# An antibody Fv against a Leptospira leucine-rich repeat protein

A tryptophan on a β-strand was the landmark of the site on this leucine-rich repeat protein from Leptospira. It shared the surface with a phenylalanine, a pair of loop isoleucines and several acidic side chains.

Target sequence: MKIMNLQKIGTLIFLCFLSQLKAEEKGHYQNLTKALKNPTDVQTLDLSNNKLITLPKEIGQLKELEWLSLSKNQLKTLPKEIETLKKLEELFLDDIPVLKSQEKKIQKLLPKAQIDFIEIKK

Starting Fv: VH: QVQLVQSGAEVKKPGASVKVSCKAFGYPFKYRTIHWVRQAPGQGLEWVGWIQIFDGVTNYAQKFQGRVTMTRDTSISTAYMELSRLRSDDTAVYYCARQKRGPRALDIWGQGTMVTVSS VL: DIQMTQSPSSVSASVGDRVTIACRASESIDNKLNWYQQRPGKAPQLLIYATDKLQSGVPSRFSGSGSGTDFTLTINSLQPEDFATYYCQQGYDYRLTFGGGTKLEIK

Predicted complex (target, then binder):
């Protein structure tokens, strides 16, 4: 951890931090409202552990979305508009028992996506 | 260039632990799953487990439950596998591998880390 | 866990031959079958995923087929660089399993 000339490393860490923030935010979102303001930029969307009860139909606007986590939420259904996400490759529905019981229905909406329904042990 | 670079070879005595690292280059590390696969000398491939990088969730092969721990540090794009209570039949090359987006297939492999357990 | 059985365990063939390797799952895995090539002293490399999809950079002489429990890797017009061990692997379950491998020796 401490291989540093502190002043020189502080500048490098700050520049790396700024670069990392830029890279992690480009195409990668954790907020649906922000994602919907620039939908063609959204490649990953992490909405896990947000106490979501519903997922708005506007999710279908994210046409470039490749990766979506809805794990650890309180969703009872998914909007049918999710089927318009033709580029979605991975969907995480971990720790949502109600949705696990709908596995076949959800897979039919997204036949090309890998969908995980892992029950996470606490 | 996309690649996984693993830590160097280890020689251990029975009962010890080993921790192997796997550093990712050239892709967004956080949104992928890393698997660990081992291969004893002259033997086939044996899946050890995986870790989902974004949330740290793991899944281990039954035979390794209680002896393996997989972790990650996203700040340095590095995954780890620690195997404890080593015995001679844990002697193997340990590979990390990246899960392909979508299918559970392993599209990028590290170079492997030889772990030798001997008295 | 889902057991994967490969056959044969080894095969000898000449350059230009067509080689077929079989893989059988202990239960249906739909099309979630992947194939790997491992050259001596090297890490495995993904050849085929989802039964019949070629990984980027893999020559078209490799092909896969099958469904359910029975799967086949075919190598047409065998080349010297194809000397290797081949593994199948199911990706249907969250816990992956590999076949025992098939060693291909070039005469």
């Amino acid at each position: 951890m401490k291989i540093m000339n502190l002043q020189k490393i502080g500048t490098l860490i700050f520049l790396c931090f700024l670069s990392q923030l830029k890279a992690e935010e480009k195409g990668h979102y954790q907020n649906l409202t922000k994602a919907l303001k620039n939908p063609t930029d959204v490649q990953t969307l992490d909405l896990s552990n947000n106490k979501l009860i519903t997922l708005p139909k506007e999710i279908g606007q994210l046409k470039e979305l490749e990766w979506l986590s809805l794990s650890k939420n309180q969703l009872k259904t998914l909007p049918k508009e999710i089927e318009t996400l033709k580029k979605l490759e991975e969907l995480f529905l971990d720790d949502i028992p109600v949705l696990k019981s709908q596995e076949k229905k959800i897979q039919k909406l997204l036949p090309k996506a890998q969908i995980d329904f892992i029950e996470i042990k606490k | 260039q996309v690649q996984l670079v693993q830590s160097g070879a280890e020689v251990k005595k029975p009962g010890a632990s080993v921790k192997v690292s796997c550093k990712a280059f050239g892709y967004p590390f956080k949104y992928r799953t890393i698997h660990w696969v081992r291969q004893a000398p002259g033997q086939g491939l044996e899946w050890v487990g995986w870790i989902q990088i974004f949330d740290g969730v793991t899944n281990y092969a039954q035979k390794f439950q209680g002896r393996v721990t997989m972790t990650r540090d996203t700040s340095i794009s590095t995954a780890y596998m620690e195997l404890s209570r080593l015995r001679s039949d844990d002697t193997a090359v340990y590979y990390c591998a990246r899960q392909k987006r979508g299918p559970r297939a392993l599209d990028i492999w590290g170079q492997g880390t030889m772990v030798t357990v001997s008295s | 866990d889902i057991q994967m059985t490969q056959s044969p365990s080894s095969v000898s063939a000449s350059v230009g031959d067509r080689v077929t390797i079989a893989c059988r799952a202990s239960e249906s895995i739909d099309n979630k079958l992947n194939w790997y090539q491992q050259r001596p002293g090297k890490a495995p490399q993904l050849l085929i995923y989802a039964t019949d999809k070629l990984q980027s950079g893999v020559p078209s002489r490799f092909s896969g087929s099958g469904s359910g429990t029975d799967f086949t890797l075919t190598i047409n017009s065998l080349q010297p660089e194809d000397f290797a061990t081949y593994y199948c692997q199911q990706g249907y379950d969250y816990r992956l399993t590999f076949g025992g491998g098939t060693k291909l020796e070039i005469k």

All structures and binding effects described here were computed, and none should be taken as an experimental result. Binder residues carry the prefix HC (heavy chain) or LC (light chain), and residues without a prefix belong to the target. Numbering runs sequentially along each chain.

In the starting model, HC Tyr31 and HC Phe54 lay against Trp67, while HC Trp50 and LC Tyr94 met Ile118. HC Arg101 and HC Arg104 of CDR-H3 paired with target carboxylates.

## 1. HC F54Y + HC G56D

The HC F54Y + HC G56D variant was set against the starting design, and its predicted binding was superior. In CDR-H2, HC Phe54 had rested on Trp67, Ser69 and Phe92. The tyrosine stayed on Trp67, exchanged Phe92 for Asp46 and hydrogen-bonded to Ser69. Nearby, HC Asp55 no longer approached the like-charged Asp94, although LC Tyr94 lost a backbone hydrogen bond to Phe117.

A ring with a polar tip plausibly suited this partly polar patch, but HC Asp56, which made no stable contact, could also have contributed. Both changes were kept, forming the new parent sequence.

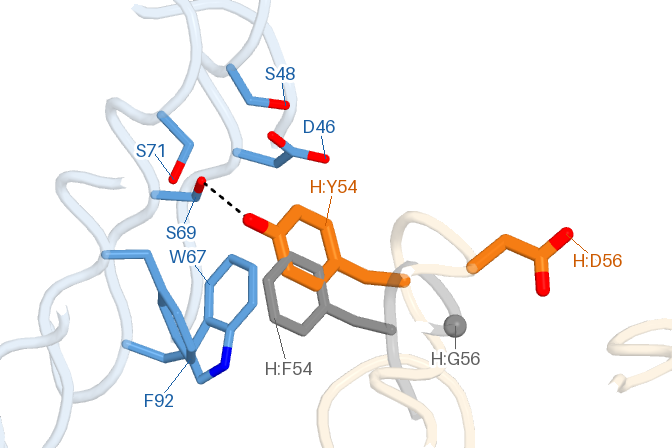
HC F54Y + HC G56D near Asp46, Trp67, Ser69 and Phe92, with old side chains gray, new ones orange and target residues blue. In every panel, a dashed line is a polar contact in that particular model; only those that persist from model to model count as bonds in the text.

## 2. HC D55L + HC R104S

When HC D55L + HC R104S was introduced into the parent sequence, predicted binding declined sharply. HC Asp55 had lacked a regular partner, whereas HC Arg104 had formed a salt bridge with Asp116. The variant could not be placed reliably on the target, so loss of that charge pair was only a possible cause. Neither change was kept.

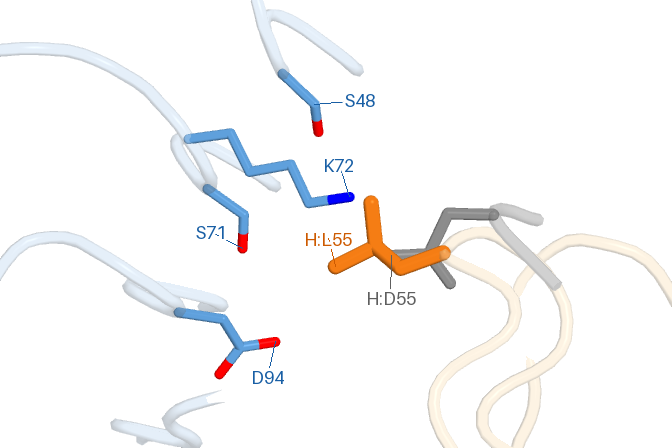
HC D55L with Ser48, Ser71, Lys72 and Asp94.

## 3. HC Y31F + LC K32I

The HC Y31F + LC K32I variant lost much of its predicted affinity and was discarded. In CDR-H1, phenylalanine covered His28, Thr44 and Trp67 just as tyrosine had. In CDR-L1, isoleucine gave up only the lysine's glancing touch on Gln114. A hydroxyl and a positive charge had been removed, but the contacts did not explain so large a loss.

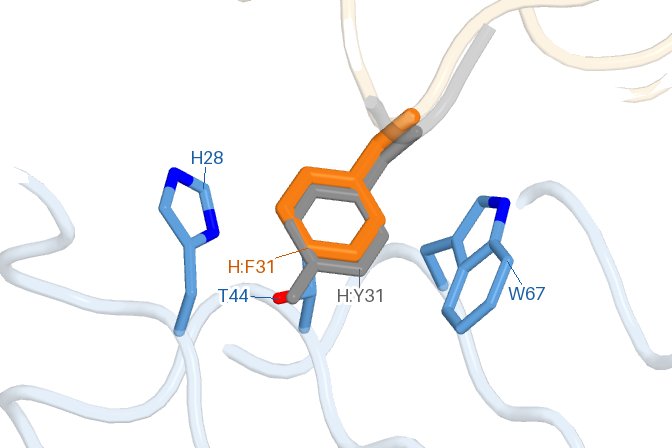
HC Y31F with His28, Thr44 and Trp67.

## 4. HC F29L + HC Y54K

Owing to HC F29L + HC Y54K, the modelled complex weakened greatly, and the parent sequence stood. No dependable binding geometry emerged. A flexible, charged lysine would be a poor substitute for the ring that had lain on Trp67 and bonded to Ser69. HC Phe29 had made no lasting target contact, though replacing it might have disturbed CDR-H1.

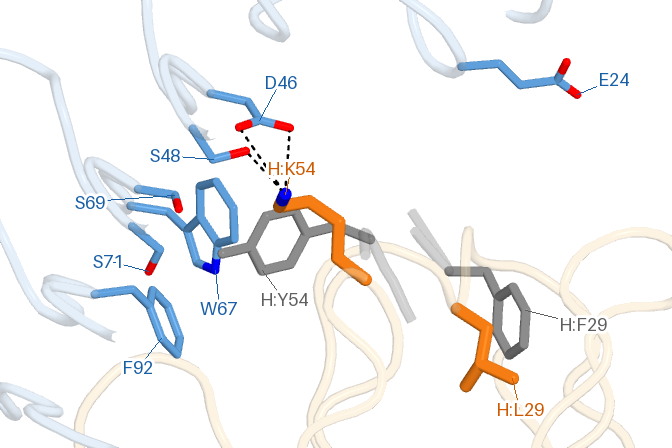
HC F29L + HC Y54K with Glu24, Asp46, Trp67, Ser69 and Phe92.

## 5. HC F29N + LC Y94R

With HC F29N + LC Y94R, predicted binding suffered badly, and both changes were dropped. The CDR-L3 arginine preserved the tyrosine's contact with Ile118 and added salt bridges to Asp94 and Asp116, while HC Arg101 lost its bridge to Glu66. HC Asn29, like the phenylalanine before it, did not engage the target. The new charge pairs may have failed to repay their desolvation, or CDR-H1 may have needed the ring for internal support.

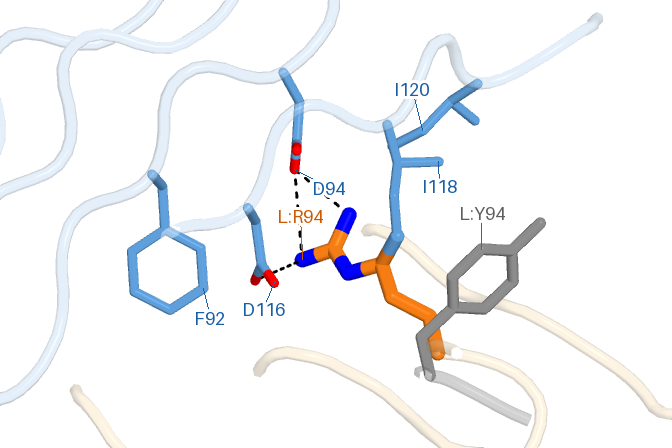
LC Y94R with the target's Asp94, Asp116 and Ile118.

## 6. HC Y54I + HC G102R

Set against the parent sequence, HC Y54I + HC G102R was far inferior in predicted binding and was not retained. Its position on the target was uncertain, leaving only the old contacts as a guide. Isoleucine could offer neither a flat ring to Trp67 nor a hydroxyl to Ser69. In CDR-H3, a bulky arginine might also have upset the backbone hydrogen bond from HC Gly102 to Glu90.

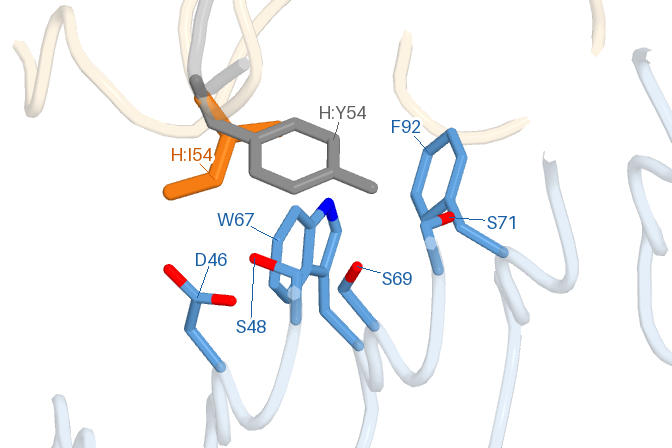
HC Y54I with Asp46, Trp67, Ser69 and Phe92.

## 7. HC Q52V + HC V57A

When HC Q52V + HC V57A was introduced, computed binding declined steeply, so the parent sequence remained. HC Val52 still met Phe92, but HC Ala57 scarcely reached Ile120, against which valine had packed. HC Asp55 again approached Asp94, while LC Tyr94 recovered contacts with Asp116 and the Phe117 backbone. Thinner hydrophobic packing, charge repulsion and the loss of a polar amide near acidic residues could each have played a part.

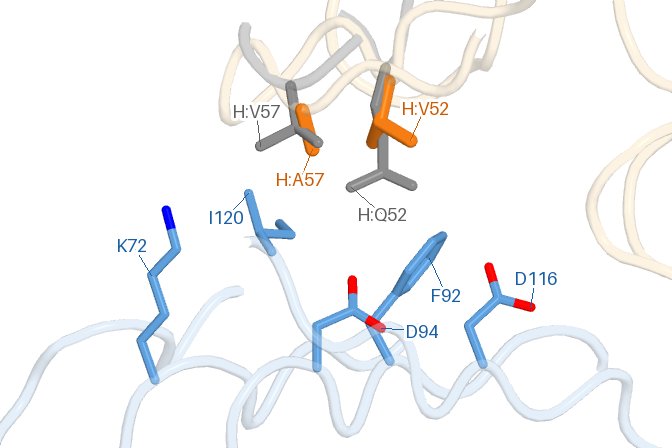
HC Q52V + HC V57A with Phe92, Asp94, Asp116 and Ile120.

## 8. HC P28A + LC Y94F

The HC P28A + LC Y94F variant roughly kept its predicted affinity. Alanine only grazed His28, on which proline had rested, and phenylalanine met Ile118 as tyrosine had. Unless their effects cancelled, neither the proline ring nor the tyrosine hydroxyl contributed much. With no clear gain, the changes were not adopted.

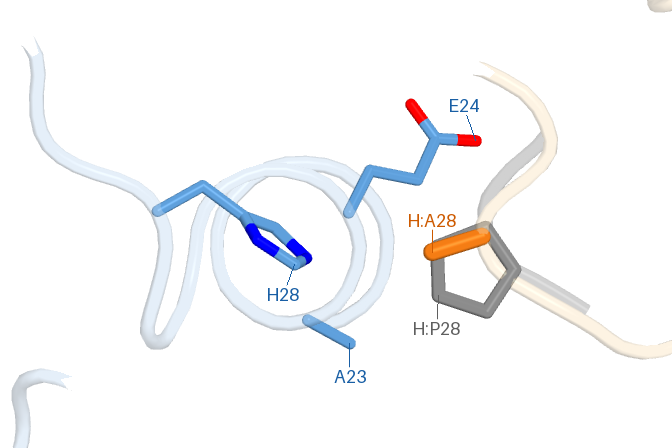
HC P28A with Ala23, Glu24 and His28.

## 9. HC F29Y + HC Q52R

Owing to HC F29Y + HC Q52R, the modelled complex strengthened. HC Arg52 retained the glutamine's packing against Phe92 and added salt bridges to Asp94 and Asp116. Arginine seemed well matched here, offering a long stem to the ring and a broad cationic head to the carboxylates. HC Tyr29 stayed aromatic and off the target, so the bridges were the likelier cause, although the changes were not tested separately. Both entered the parent sequence.

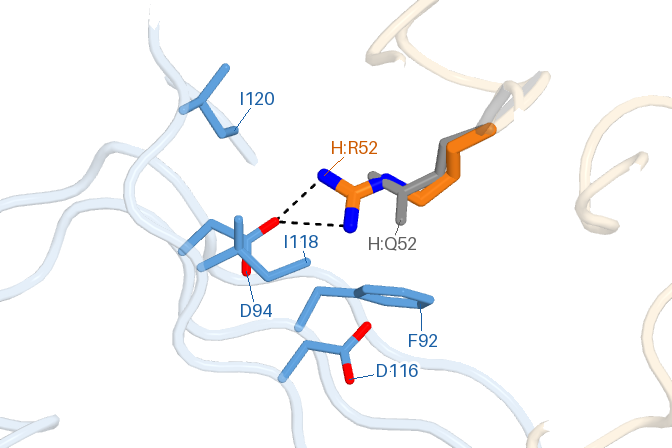
HC Q52R with Phe92, Asp94 and Asp116.

## 10. HC Y31I + HC T58W

In the case of HC Y31I + HC T58W, predicted binding suffered, and the variant was set aside. Isoleucine maintained contact with Thr44 and Trp67 but lost His28, suggesting that it could not span the patch as the ring had. Neither threonine nor tryptophan at HC position 58 held a target contact, though the added bulk could have affected CDR-H2.

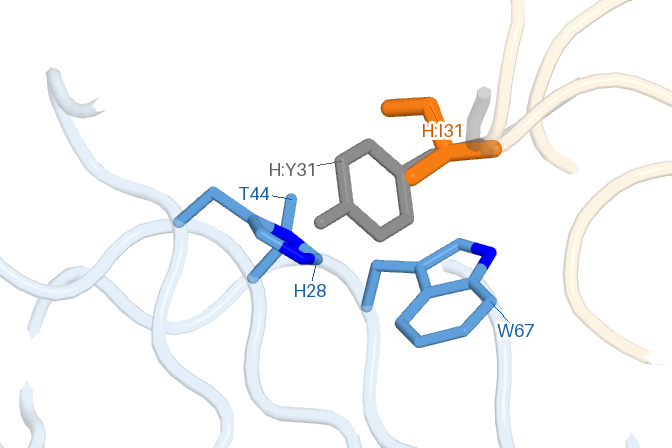
HC Y31I with His28, Thr44 and Trp67.

## 11. HC R101S + HC G102K

The HC R101S + HC G102K variant was compared with the parent sequence, and its computed binding was inferior. Serine still lay against Glu89 and Glu90, but a hydrogen bond to Glu89 replaced the arginine's salt bridges to Glu66 and Glu89. HC Lys102 touched Glu89 and bonded to the Lys112 backbone, while the glycine's backbone bond to Glu90 disappeared. The new contacts, including one between HC Tyr54 and Phe92, apparently did not make up for the old. Neither change was kept.

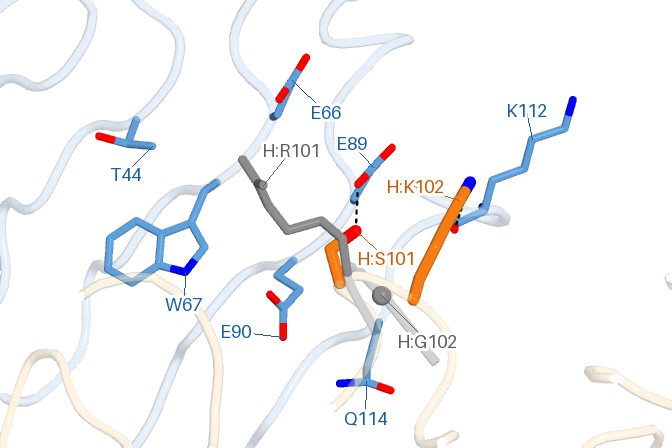
HC R101S + HC G102K with Glu66, Glu89, Glu90 and Lys112.

## 12. HC R101A + LC Y94L

When HC R101A + LC Y94L was introduced, predicted binding held about steady, and the parent sequence was left unchanged. Alanine lost the salt bridges and merely brushed Glu89 and Glu90. Leucine took over the packing on Ile118, and HC Tyr54 reached Phe92. Unless these contacts compensated, the HC Arg101 bridges were worth little, which hinted that the glycine replacement had been the costlier change in variant 11.

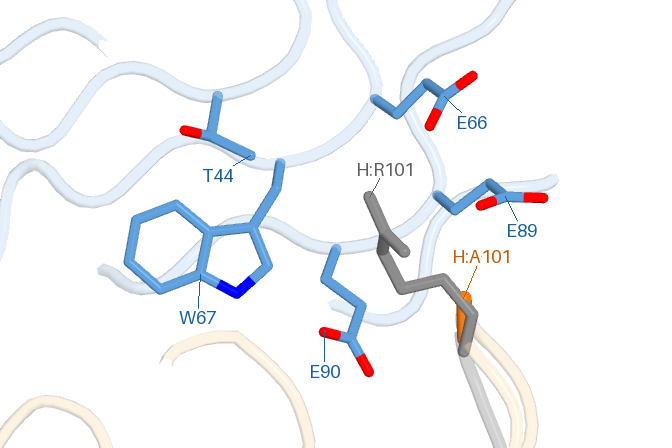
HC R101A with Glu66, Glu89 and Glu90.

## 13. HC P103H + LC Y94L

The HC P103H + LC Y94L variant gained predicted affinity and became the parent sequence. HC Pro103 had only skimmed Gln114, and histidine made no persistent contact. Leucine again supplied a nonpolar surface for Ile118, and HC Tyr54 again met Phe92. Both features had appeared in variant 12 without a net gain, so the contacts left the improvement unexplained. Histidine may have altered CDR-H3, or losing HC Arg101 may earlier have masked a benefit of leucine.

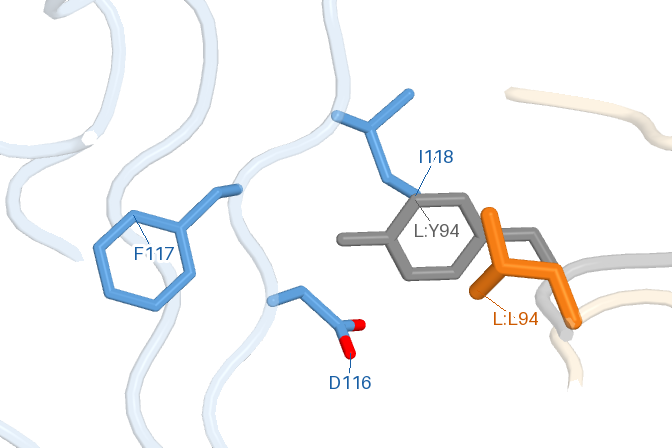
LC Y94L with Asp116, Phe117 and Ile118.

## 14. HC Y31I + HC R52F

Owing to HC Y31I + HC R52F, the predicted complex weakened severely, and the variant was rejected. Its binding mode could not be established. Phenylalanine could not have reproduced the arginine's bridges to Asp94 and Asp116, and this probably added to any cost of removing HC Tyr31 from His28, Thr44 and Trp67.

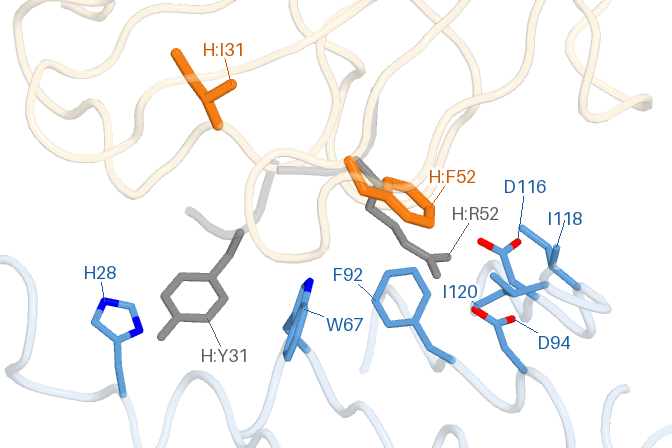
HC Y31I + HC R52F laid onto the earlier design's pose, with His28, Trp67, Phe92, Asp94 and Asp116.

## 15. HC R52K + HC G102P

With HC R52K + HC G102P, computed binding suffered heavily, and neither change was retained. Lysine kept the Phe92 contact and the Asp94 bridge but missed Asp116, suggesting that charge alone could not stand in for the forked guanidinium group. Proline, which has no backbone NH, lay against Glu89 and lost the glycine's hydrogen bond to Glu90. Either loss could have dominated.

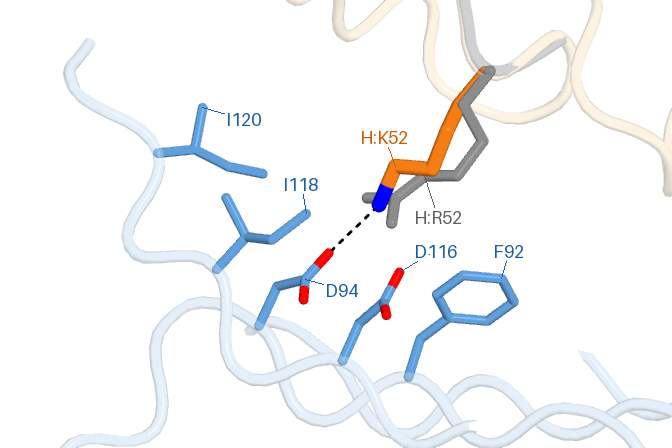
HC R52K with Phe92, Asp94 and Asp116.

## 16. HC Y31N + HC R101H

The HC Y31N + HC R101H variant was set against the parent sequence, and its predicted binding was far inferior. Asparagine touched Trp67 but left His28 and Thr44 uncovered, while histidine traded the arginine's salt bridges for a hydrogen bond to Glu90. Since variant 12 had tolerated the loss of that arginine, the missing tyrosine was the likelier cause. Both changes were dropped.

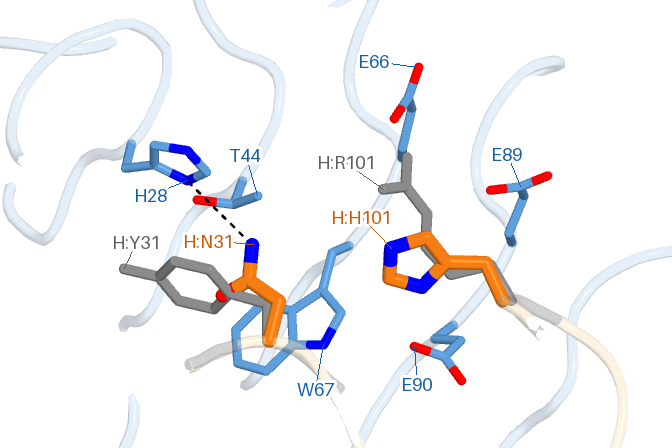
HC Y31N + HC R101H with His28, Thr44, Glu66, Trp67, Glu89 and Glu90.

## The final design and what the target favored

Variant 13 was the best overall, with predicted binding far stronger than at the start and a confidently modelled interface. It carried HC F29Y + HC Q52R + HC F54Y + HC G56D + HC P103H + LC Y94L.

Final Fv: VH: QVQLVQSGAEVKKPGASVKVSCKAFGYPYKYRTIHWVRQAPGQGLEWVGWIRIYDDVTNYAQKFQGRVTMTRDTSISTAYMELSRLRSDDTAVYYCARQKRGHRALDIWGQGTMVTVSS VL: DIQMTQSPSSVSASVGDRVTIACRASESIDNKLNWYQQRPGKAPQLLIYATDKLQSGVPSRFSGSGSGTDFTLTINSLQPEDFATYYCQQGYDLRLTFGGGTKLEIK

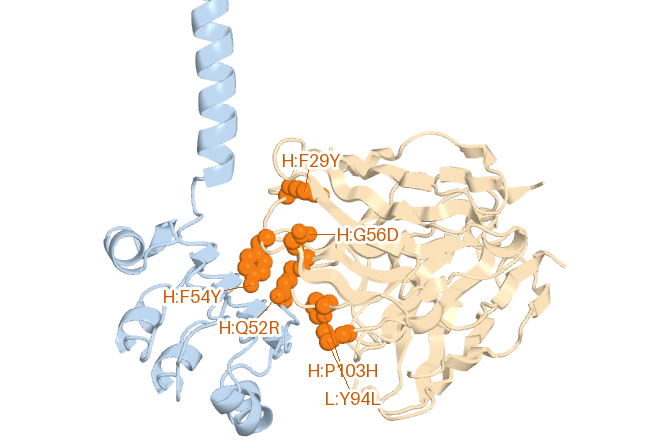
The final complex, with the target pale blue, the binder pale orange and side chains that differ from the start as orange spheres.

The predictions favored aromatic cover for Trp67, with HC Tyr31 extending to His28 and Thr44 and HC Tyr54 bonding to Ser69. They also favored HC Arg52, which lay on Phe92 and bridged Asp94 and Asp116. HC Arg104 at Asp116 and the HC Gly102 backbone at Glu90 appeared worth preserving. The target's loop isoleucines took hydrophobic partners: HC Trp50 and leucine or an aromatic ring at LC position 94 for Ile118, and HC Val57 for Ile120. HC Pro28 and HC Arg101 seemed more negotiable.

The predictions disfavored variants that removed either tyrosine from Trp67, replaced HC Arg52 or HC Gly102, shortened HC Val57 or HC Arg104, or lost the ring at HC position 29. Because every variant combined changes, these preferences for individual positions remained inferences.